# Tuning a minibinder against a DUF2478 domain-containing protein

The target is a DUF2478 domain-containing protein from Pseudomonadota.

Target sequence: MTNHSSSDPEIRLAGAFYVSGKHKLELLRSFADKVAANGWCVGGVVQEVLRDEDGKAIGLDGIALDTGERFAINRPTKENRLNKTCSLDISALADASSAVDRAIRAGVDLIVIEKFGEQEQQGDGLASDILHAVSEGIPTLVAVPEAVRDQWNEFSGRLGQDLGFSASSFSDWWESVKPDRL

Starting binder: ARRERIKYLKLYIETVRRQIAREEARFGREVAEHGISERLTRDHGERMRFLERYLREAEEALREAER

A model of the two together, with the target as the first chain:
């Protein structure tokens, strides 16, 4: 347990602050995969930069963590259906907001969001989905650029827990907020 | 506690209301610049349906939490 936010059973939001070029955002997906491998239901959306043979970025996909569905953030719409992580209710068309809503309604144990980006900073994109997940009491971990820490604190009402961007920080936080298994 | 959940519900409601206002403005700009179309109208309608559902559900949850 680190601070006030982690000891309050109704406040289960964490902002994991990263610096571009210093931290690897893939660490967030690796953490989500480890939680799922331990038998927890994990939802949310992470991103994958698509690159050509020279390493040049050519697109951006969102990936739904509960289904593995991919959606083209910077390309024409693509639909990928995957059954299985915890429970399955696969819809015909997924986007990032719909994927988070589905996970919330399915009652997943953890929601992971990459990231509090330009859309969310303006109150668009996944902004309302983050607040919805937290209001339902679902542990929610969001990657947040360090440069916009003040915007994040305003967005979260200063009720979230601040984390460093590391596997140990994510794991310690998860141990403090994970649901009871009955 | 209950007070903290109420704070998050209020933030959620405010955020959704702003998203509704921004979507209405976006739709108005697109119609003014490019004319109305079936695709533009469908996309706007789908977005508004989601936002209005979120708003109704959040307002209900807030009423229940404040009882």
């Amino acid at each position: 347990m680190t601070n006030h936010s982690s000891s309050d059973p109704e406040i289960r939001l964490a902002g994991a602050f990263y610096v571009s070029g210093k931290h690897k955002l893939e660490l967030l997906r690796s953490f989500a995969d480890k939680v799922a491998a331990n038998g927890w239901c994990v939802g949310g959306v992470v991103q994958e930069v698509l690159r050509d043979e020279d390493g040049k970025a050519i697109g951006l996909d969102g990936i739904a963590l509960d289904t593995g569905e991919r959606f083209a953030i910077n390309r024409p719409t693509k639909e990928n259906r995957l059954n299985k992580t915890c429970s399955l209710d696969i819809s015909a068309l997924a986007d990032a907001s719909s994927a988070v809503d589905r996970a919330i309604r399915a009652g997943v144990d953890l929601i992971v969001i990459e990231k509090f980006g330009e859309q969310e900073q303006q109150g668009d994109g996944l902004a309302s989905d983050i607040l919805h997940a937290v209001s339902e009491g679902i542990p929610t971990l969001v990657a947040v650029p360090e440069a916009v820490r003040d915007q994040w604190n305003e967005f979260s009402g200063r009720l979230g827990q601040d984390l460093g961007f590391s596997a140990s920080s994510f794991s310690d936080w998860w141990e403090s907020v994970k649901p009871d298994r009955l | 506690a209950r007070r903290e959940r109420i704070k998050y519900l209020k933030l959620y409601i405010e955020t959704v209301r702003r998203q509704i206002a921004r979507e209405e403005a976006r739709f108005g700009r697109e119609v003014a610049e490019h004319g109305i179309s079936e695709r533009l109208t469908r996309d706007h309608g789908e977005r508004m349906r989601f936002l209005e559902r979120y708003l109704r559900e959040a307002e209900e949850a807030l009423r229940e939490a404040e009882r």

Every structure and binding effect here is a computer prediction, not a measurement.

## Step 1: Ala1→Met and Thr15→Val

The binder's Ala1 hydrogen-bonds through its backbone to target Glu10, while Thr15, in helix 1, rests against target Ala127, Ser128 and Leu131. With both changes applied, predicted binding drops sharply. No reliable pose emerges. Valine lacks threonine's hydroxyl, which may matter beside a serine, but either change could be responsible.

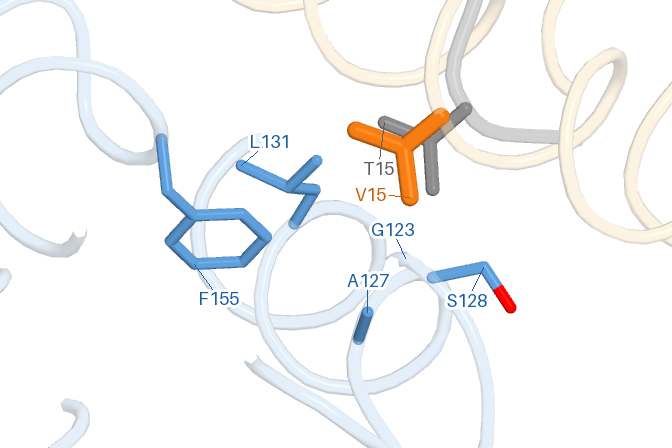
Thr15→Val, overlaid on the earlier pose, near Ala127, Ser128 and Leu131 (old side chain gray, new orange, target blue). Each close-up shows one of several predicted models, with close polar atoms joined by dashes; a bond that most other predictions lack is treated as absent in the text.

## Step 2: Leu11→Trp and Tyr12→His

Both helix 1 residues touch target Leu131; Tyr12 also contacts target Ser128 and hydrogen-bonds to His132. The variant is predicted to bind worse. Its placement is uncertain, though tryptophan may crowd the site and histidine offers less nonpolar surface.

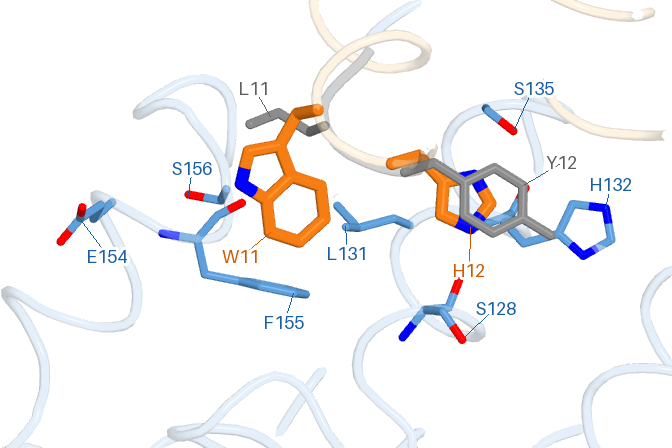
Leu11→Trp and Tyr12→His, overlaid on the earlier pose, by target Leu131 and His132.

## Step 3: Arg2→His and Tyr12→Asp

Arg2 has no lasting target contact, whereas Tyr12 covers target Ser128, Leu131 and His132. These changes are expected to weaken the complex greatly. The pose is unresolved, but a carboxylate against that leucine is plausibly costly.

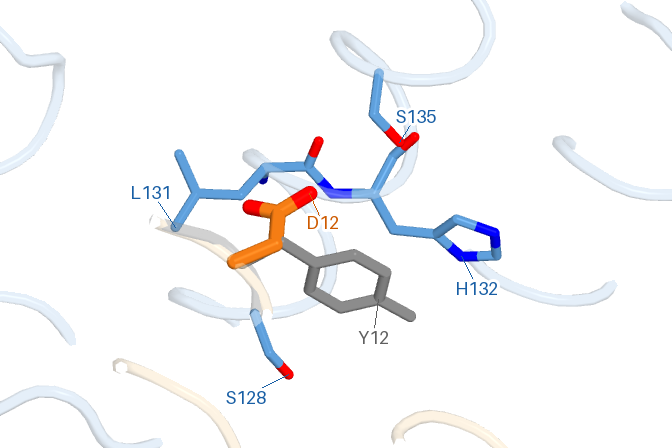
Tyr12→Asp, overlaid on the earlier pose, near target Ser128, Leu131 and His132.

## Step 4: Tyr12→Phe and Glu57→Gln

Tyr12 hydrogen-bonds to target His132, and Glu57, in helix 2, forms a salt bridge with target Arg105. Relative to the incumbent (the best design so far), predicted affinity falls. No convincing pose results. Losing the hydroxyl, the charge or both could explain it.

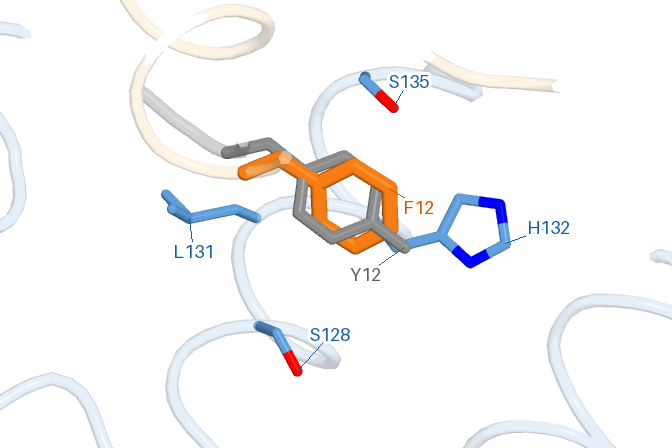
Tyr12→Phe beside target Leu131 and His132.

## Step 5: Glu4→Arg and Tyr12→Leu

Glu4, early in helix 1, touches target Ile11 and sits near the like-charged Asp8; Tyr12 lies on target Ser128, Leu131 and His132. Make both changes and predicted binding goes down. Arginine should relieve the repulsion, but without a trustworthy pose the loss remains unexplained.

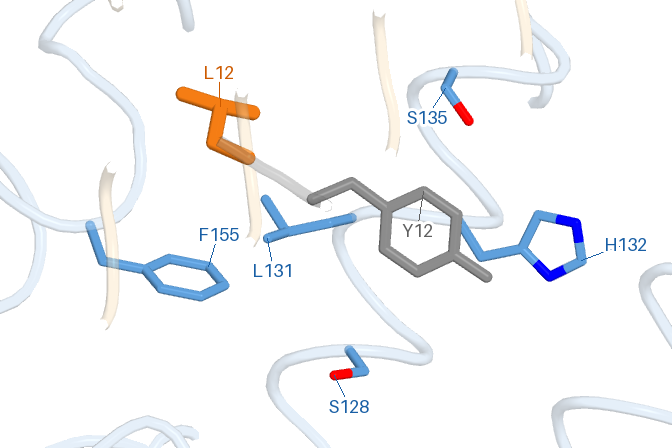
Tyr12→Leu near target Ser128, Leu131 and His132.

## Step 6: Tyr8→Asp and Arg22→Tyr

Tyr8 nestles among target Leu13, Leu131, Val134 and Leu159. Further along helix 1, Arg22 hydrogen-bonds to target Gln122 and pairs with Asp124. This variant should bind much worse, by prediction, and has no dependable pose. It likely suffers from putting charge into a greasy patch, giving up a salt bridge, or both.

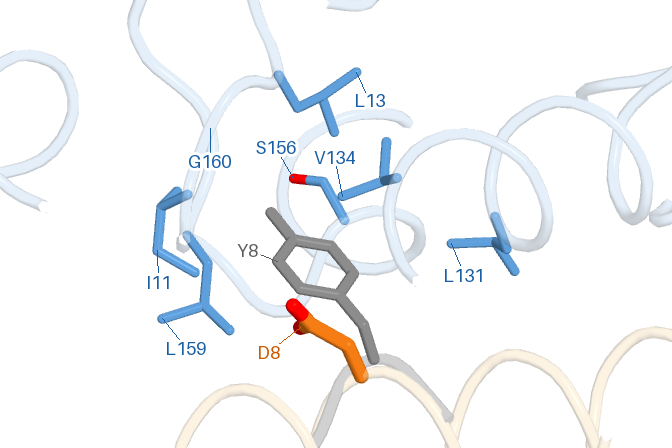
Tyr8→Asp, overlaid on the earlier pose, among target Leu13, Leu131, Val134 and Leu159.

## Step 7: Glu4→Tyr and Arg53→Ile

Glu4 sits by target Asp8 and Ile11. Arg53, in helix 2, pairs with target Asp101 but lies near the positive Arg105. These changes are expected to strengthen the complex greatly, making this the new incumbent.

Tyr4 hydrogen-bonds to target Asp8 and packs against Glu10, Ile11 and Leu159, while Ile53 makes no steady contact. Binder Leu11 also reaches target Ser156. The added packing may help, as may removing both like-charge pairings.

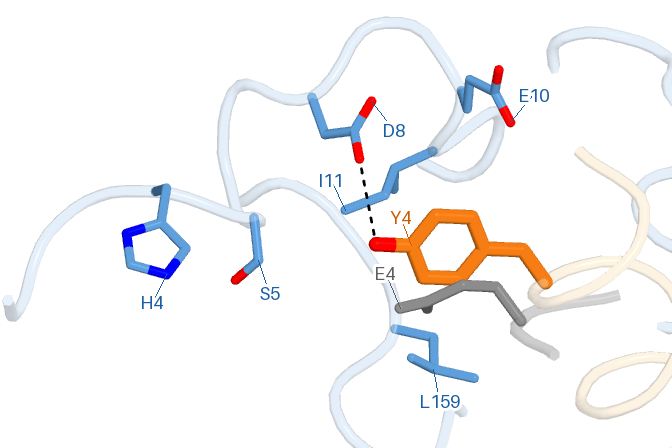
Glu4→Tyr near target Asp8, Glu10, Ile11 and Leu159.

## Step 8: Leu9→Pro and Leu11→Asp

Leu9 touches target Ser135, and Leu11 touches target Leu131 and Ser156. Against the new incumbent, predicted affinity plunges. No pose can be trusted. Proline probably disrupts helix 1, and aspartate is a poor partner for leucine.

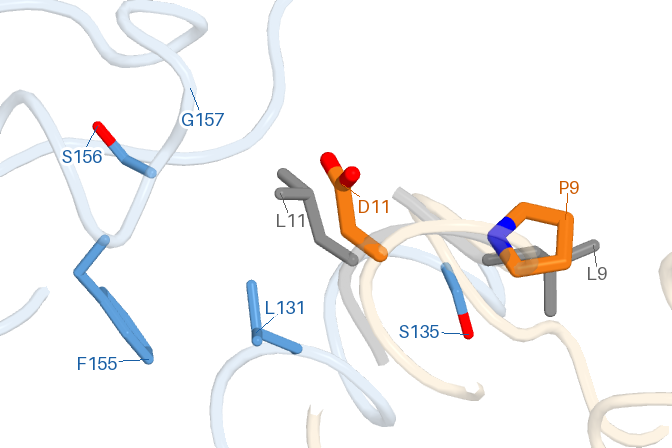
Leu9→Pro and Leu11→Asp, overlaid on the earlier pose, near target Leu131, Ser135 and Ser156.

## Step 9: Leu11→Met and Val16→Arg

Leu11 meets target Leu131 and Ser156, while Val16, also in helix 1, only grazes target Ser128. With these changes, modelled binding falls steeply.

Met11 keeps the same partners, and Arg16 gains salt bridges to target Asp101 and Asp129. However, binder Thr15 leaves target Ala127 and binder Gln19 loses its bond to target Gly123, so accommodating arginine may shift the helix unfavorably.

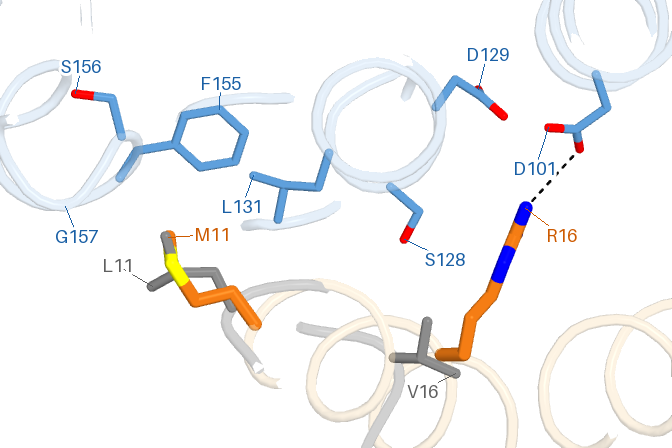
Leu11→Met and Val16→Arg with target Asp101, Asp129 and Leu131.

## Step 10: Tyr4→Arg and Gln19→Leu

Tyr4 contacts target Asp8, Glu10, Ile11 and Leu159. Gln19, in helix 1, hydrogen-bonds to target Ser128 and the Gly123 backbone. The changed binder is predicted to bind far worse. Its pose is uncertain, but leucine cannot make glutamine's bonds, and arginine may pack less well than the ring.

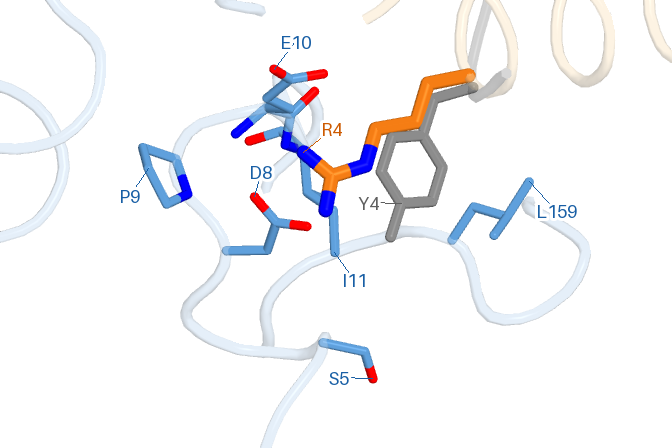
Tyr4→Arg, overlaid on the earlier pose, near target Asp8, Glu10 and Ile11.

## Step 11: Tyr4→Phe and Gln19→Phe

Tyr4 hydrogen-bonds to target Asp8, and Gln19 to target Gly123 and Ser128. Expect a much weaker complex in the model, again with no reliable pose. The ring at position 4 survives, so suspicion leans toward losing Gln19, although neither change is tested alone.

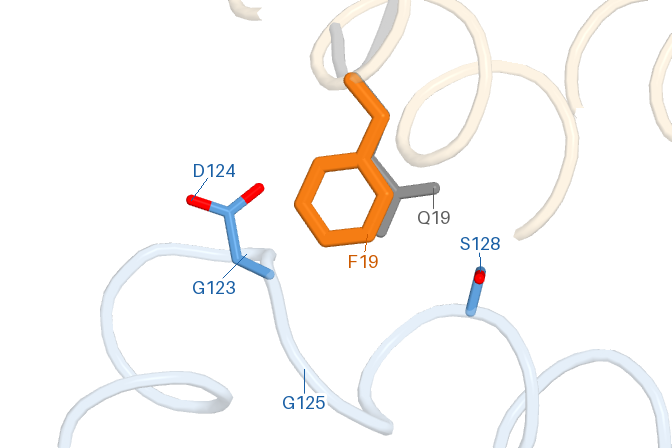
Gln19→Phe, overlaid on the earlier pose, near target Gly123, Asp124 and Ser128.

## Step 12: Tyr12→Ile and Tyr54→Arg

Tyr12 covers target Ser128, Leu131 and His132; Tyr54, in helix 2, now only brushes target Asp101 and Arg105. Compared with the incumbent, predicted affinity is far lower.

Arg54 forms salt bridges with target Asp101 and Asp129 and hydrogen-bonds to Ser128. But Ile12 misses that serine, and binder Leu9 leaves target Ser135. The β-branched isoleucine may seat helix 1 poorly.

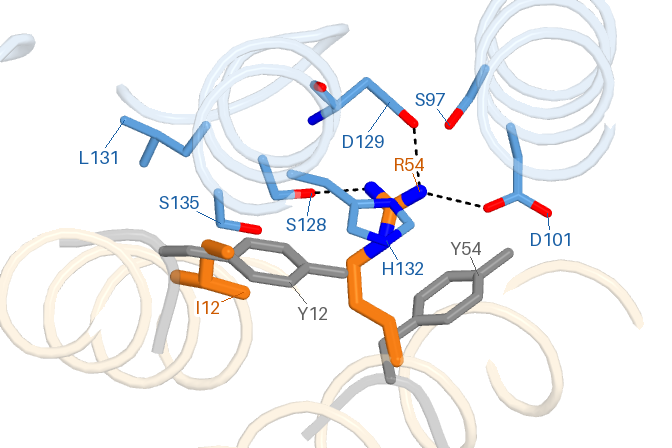
Tyr12→Ile and Tyr54→Arg with target Asp101, Ser128, Asp129 and His132.

## Step 13: Val16→Glu and Glu57→Tyr

Val16 hardly reaches target Ser128, and Glu57 pairs with target Arg105. Apply these changes and computed binding goes down heavily. Glu16 hydrogen-bonds to target Ser128 and Tyr57 to target Glu136, but these probably cannot repay the lost salt bridge and the extra negative charge near an acidic patch.

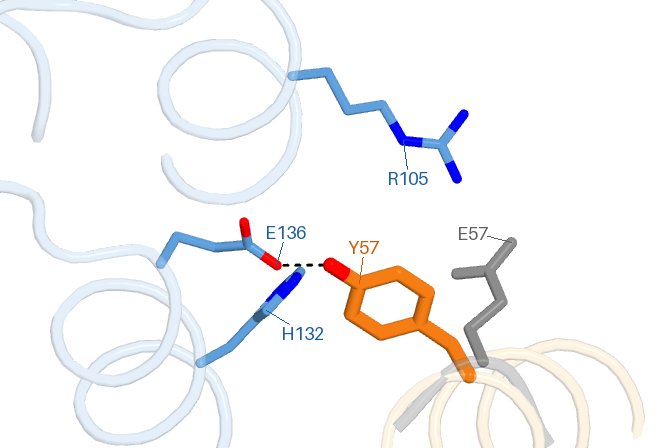
Glu57→Tyr near target Arg105, His132 and Glu136.

## Step 14: Arg5→Asn and Glu57→Gly

Arg5, in helix 1, hydrogen-bonds to the backbone of target Ser135, while Glu57 pairs with target Arg105. The variant is predicted to bind much worse. Asn5 holds that serine backbone to backbone, but Gly57 makes no steady contact. The missing salt bridge and glycine's tendency to loosen helices are plausible causes.

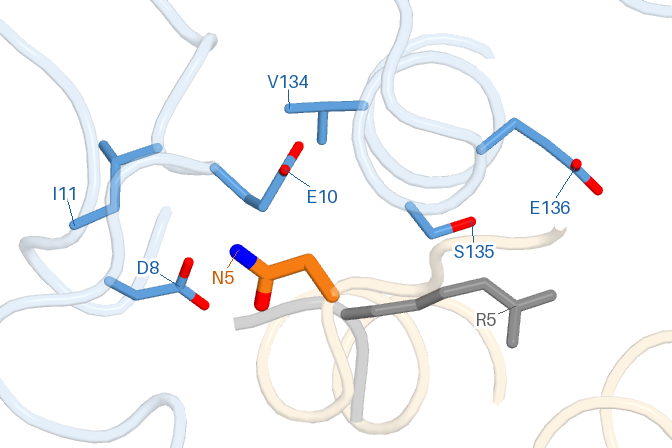
Arg5→Asn beside target Val134, Ser135 and Glu136.

## Step 15: Ile53→Arg and Tyr54→Arg

Ile53 has no stable target partner, and Tyr54 skims target Asp101 and Arg105. The pair is expected to strengthen the complex, and both changes carry forward.

Arg54 bridges target Asp101 and Asp129 and hydrogen-bonds to Ser128, while binder Phe50 settles onto target Ser98. The restored Arg53 merely sits near the like-charged target Arg105, so Arg54 is the likelier contributor. That also points to Ile12 as step 12's problem.

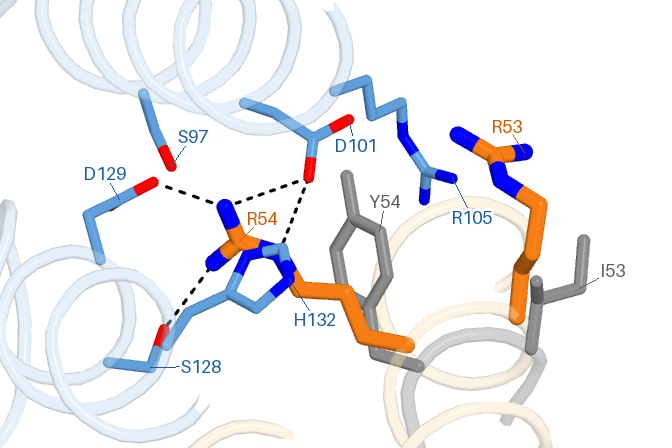
Ile53→Arg and Tyr54→Arg with target Asp101, Arg105, Ser128 and Asp129.

## Step 16: Tyr8→Val and Tyr12→Leu

Tyr8 contacts target Leu13, Val134, Ser135 and Leu159, hydrogen-bonding to the last one's backbone. Tyr12 covers target Ser128, Leu131 and His132, bonding to the histidine. Taking the incumbent as baseline, predicted affinity rises, so both changes stay.

Val8 retains target Val134 and Ser135, Leu12 keeps tyrosine's packing partners, and binder Arg54 now packs against target Asp129 and His132. Smaller side chains may allow a closer fit, despite the lost hydrogen bonds. Leu12 also appeared in step 5's loss, so its value probably depends on the accompanying residues.

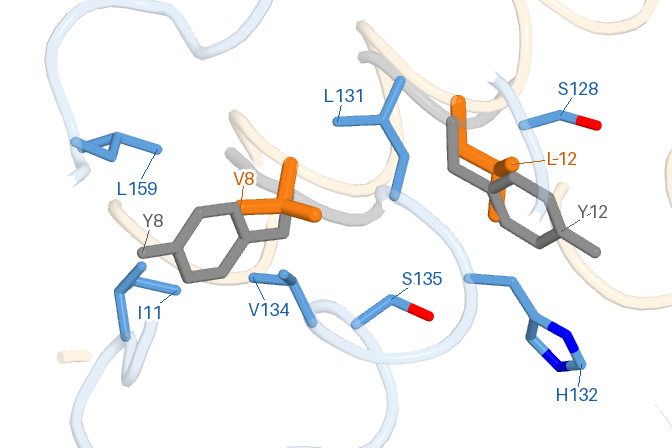
Tyr8→Val and Tyr12→Leu against target Leu131, His132, Val134 and Ser135.

## Step 17: Tyr4→Thr and Phe50→Thr

Tyr4 lies on target Ile11 and Leu159; Phe50, in helix 2, lies on target Ser98 and Asp101. With both changes, predicted binding declines. Thr4 keeps its partners, but Thr50 loses contact and binder Arg54 gives up its salt bridge to target Asp101. The phenyl ring may help position that arginine.

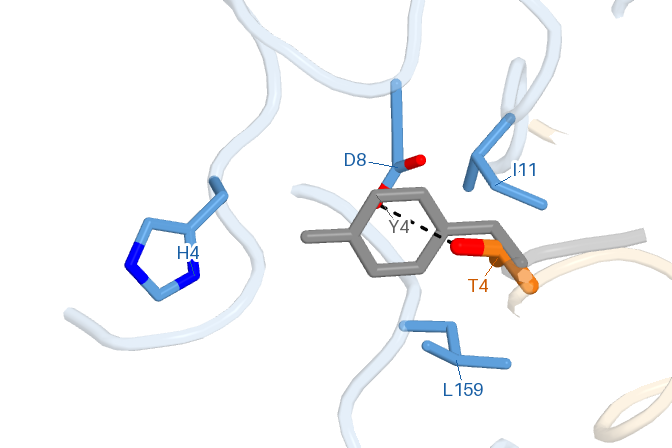
Tyr4→Thr near target Ile11 and Leu159.

## What this target wants

The best design comes from step 16. It carries Glu4→Tyr, Tyr8→Val, Tyr12→Leu and Tyr54→Arg, has a confidently modelled interface, and is predicted to bind far better than the start.

Final binder: ARRYRIKVLKLLIETVRRQIAREEARFGREVAEHGISERLTRDHGERMRFLERRLREAEEALREAER

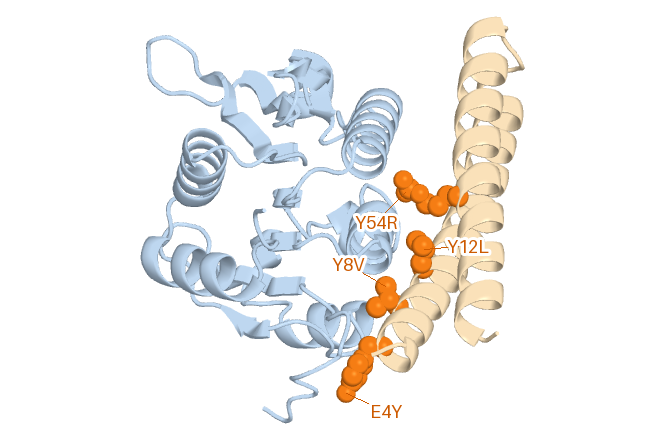
The final complex, with the target pale blue, the binder pale orange and side chains differing from the start as orange spheres.

On binder helix 1, the predictions favor tyrosine at 4 against target Ile11 and Leu159, then nonpolar side chains (Val8, Leu9, Leu11, Leu12) along the target's Leu131–Ser135 face. Further along they favor keeping the polar Thr15, Gln19 and Arg22 toward target Ser128, Gly123 and Gln122.

On helix 2, they favor complementary charges: Arg54 for target Asp101 and Asp129, and Glu57 for target Arg105, with Phe50 packed alongside.

They disfavor aspartate at binder positions 8, 11 or 12, proline in helix 1, charged residues at 4 or 16, and nonpolar replacements for Gln19. Since the changes always come in pairs, these individual preferences remain inferences.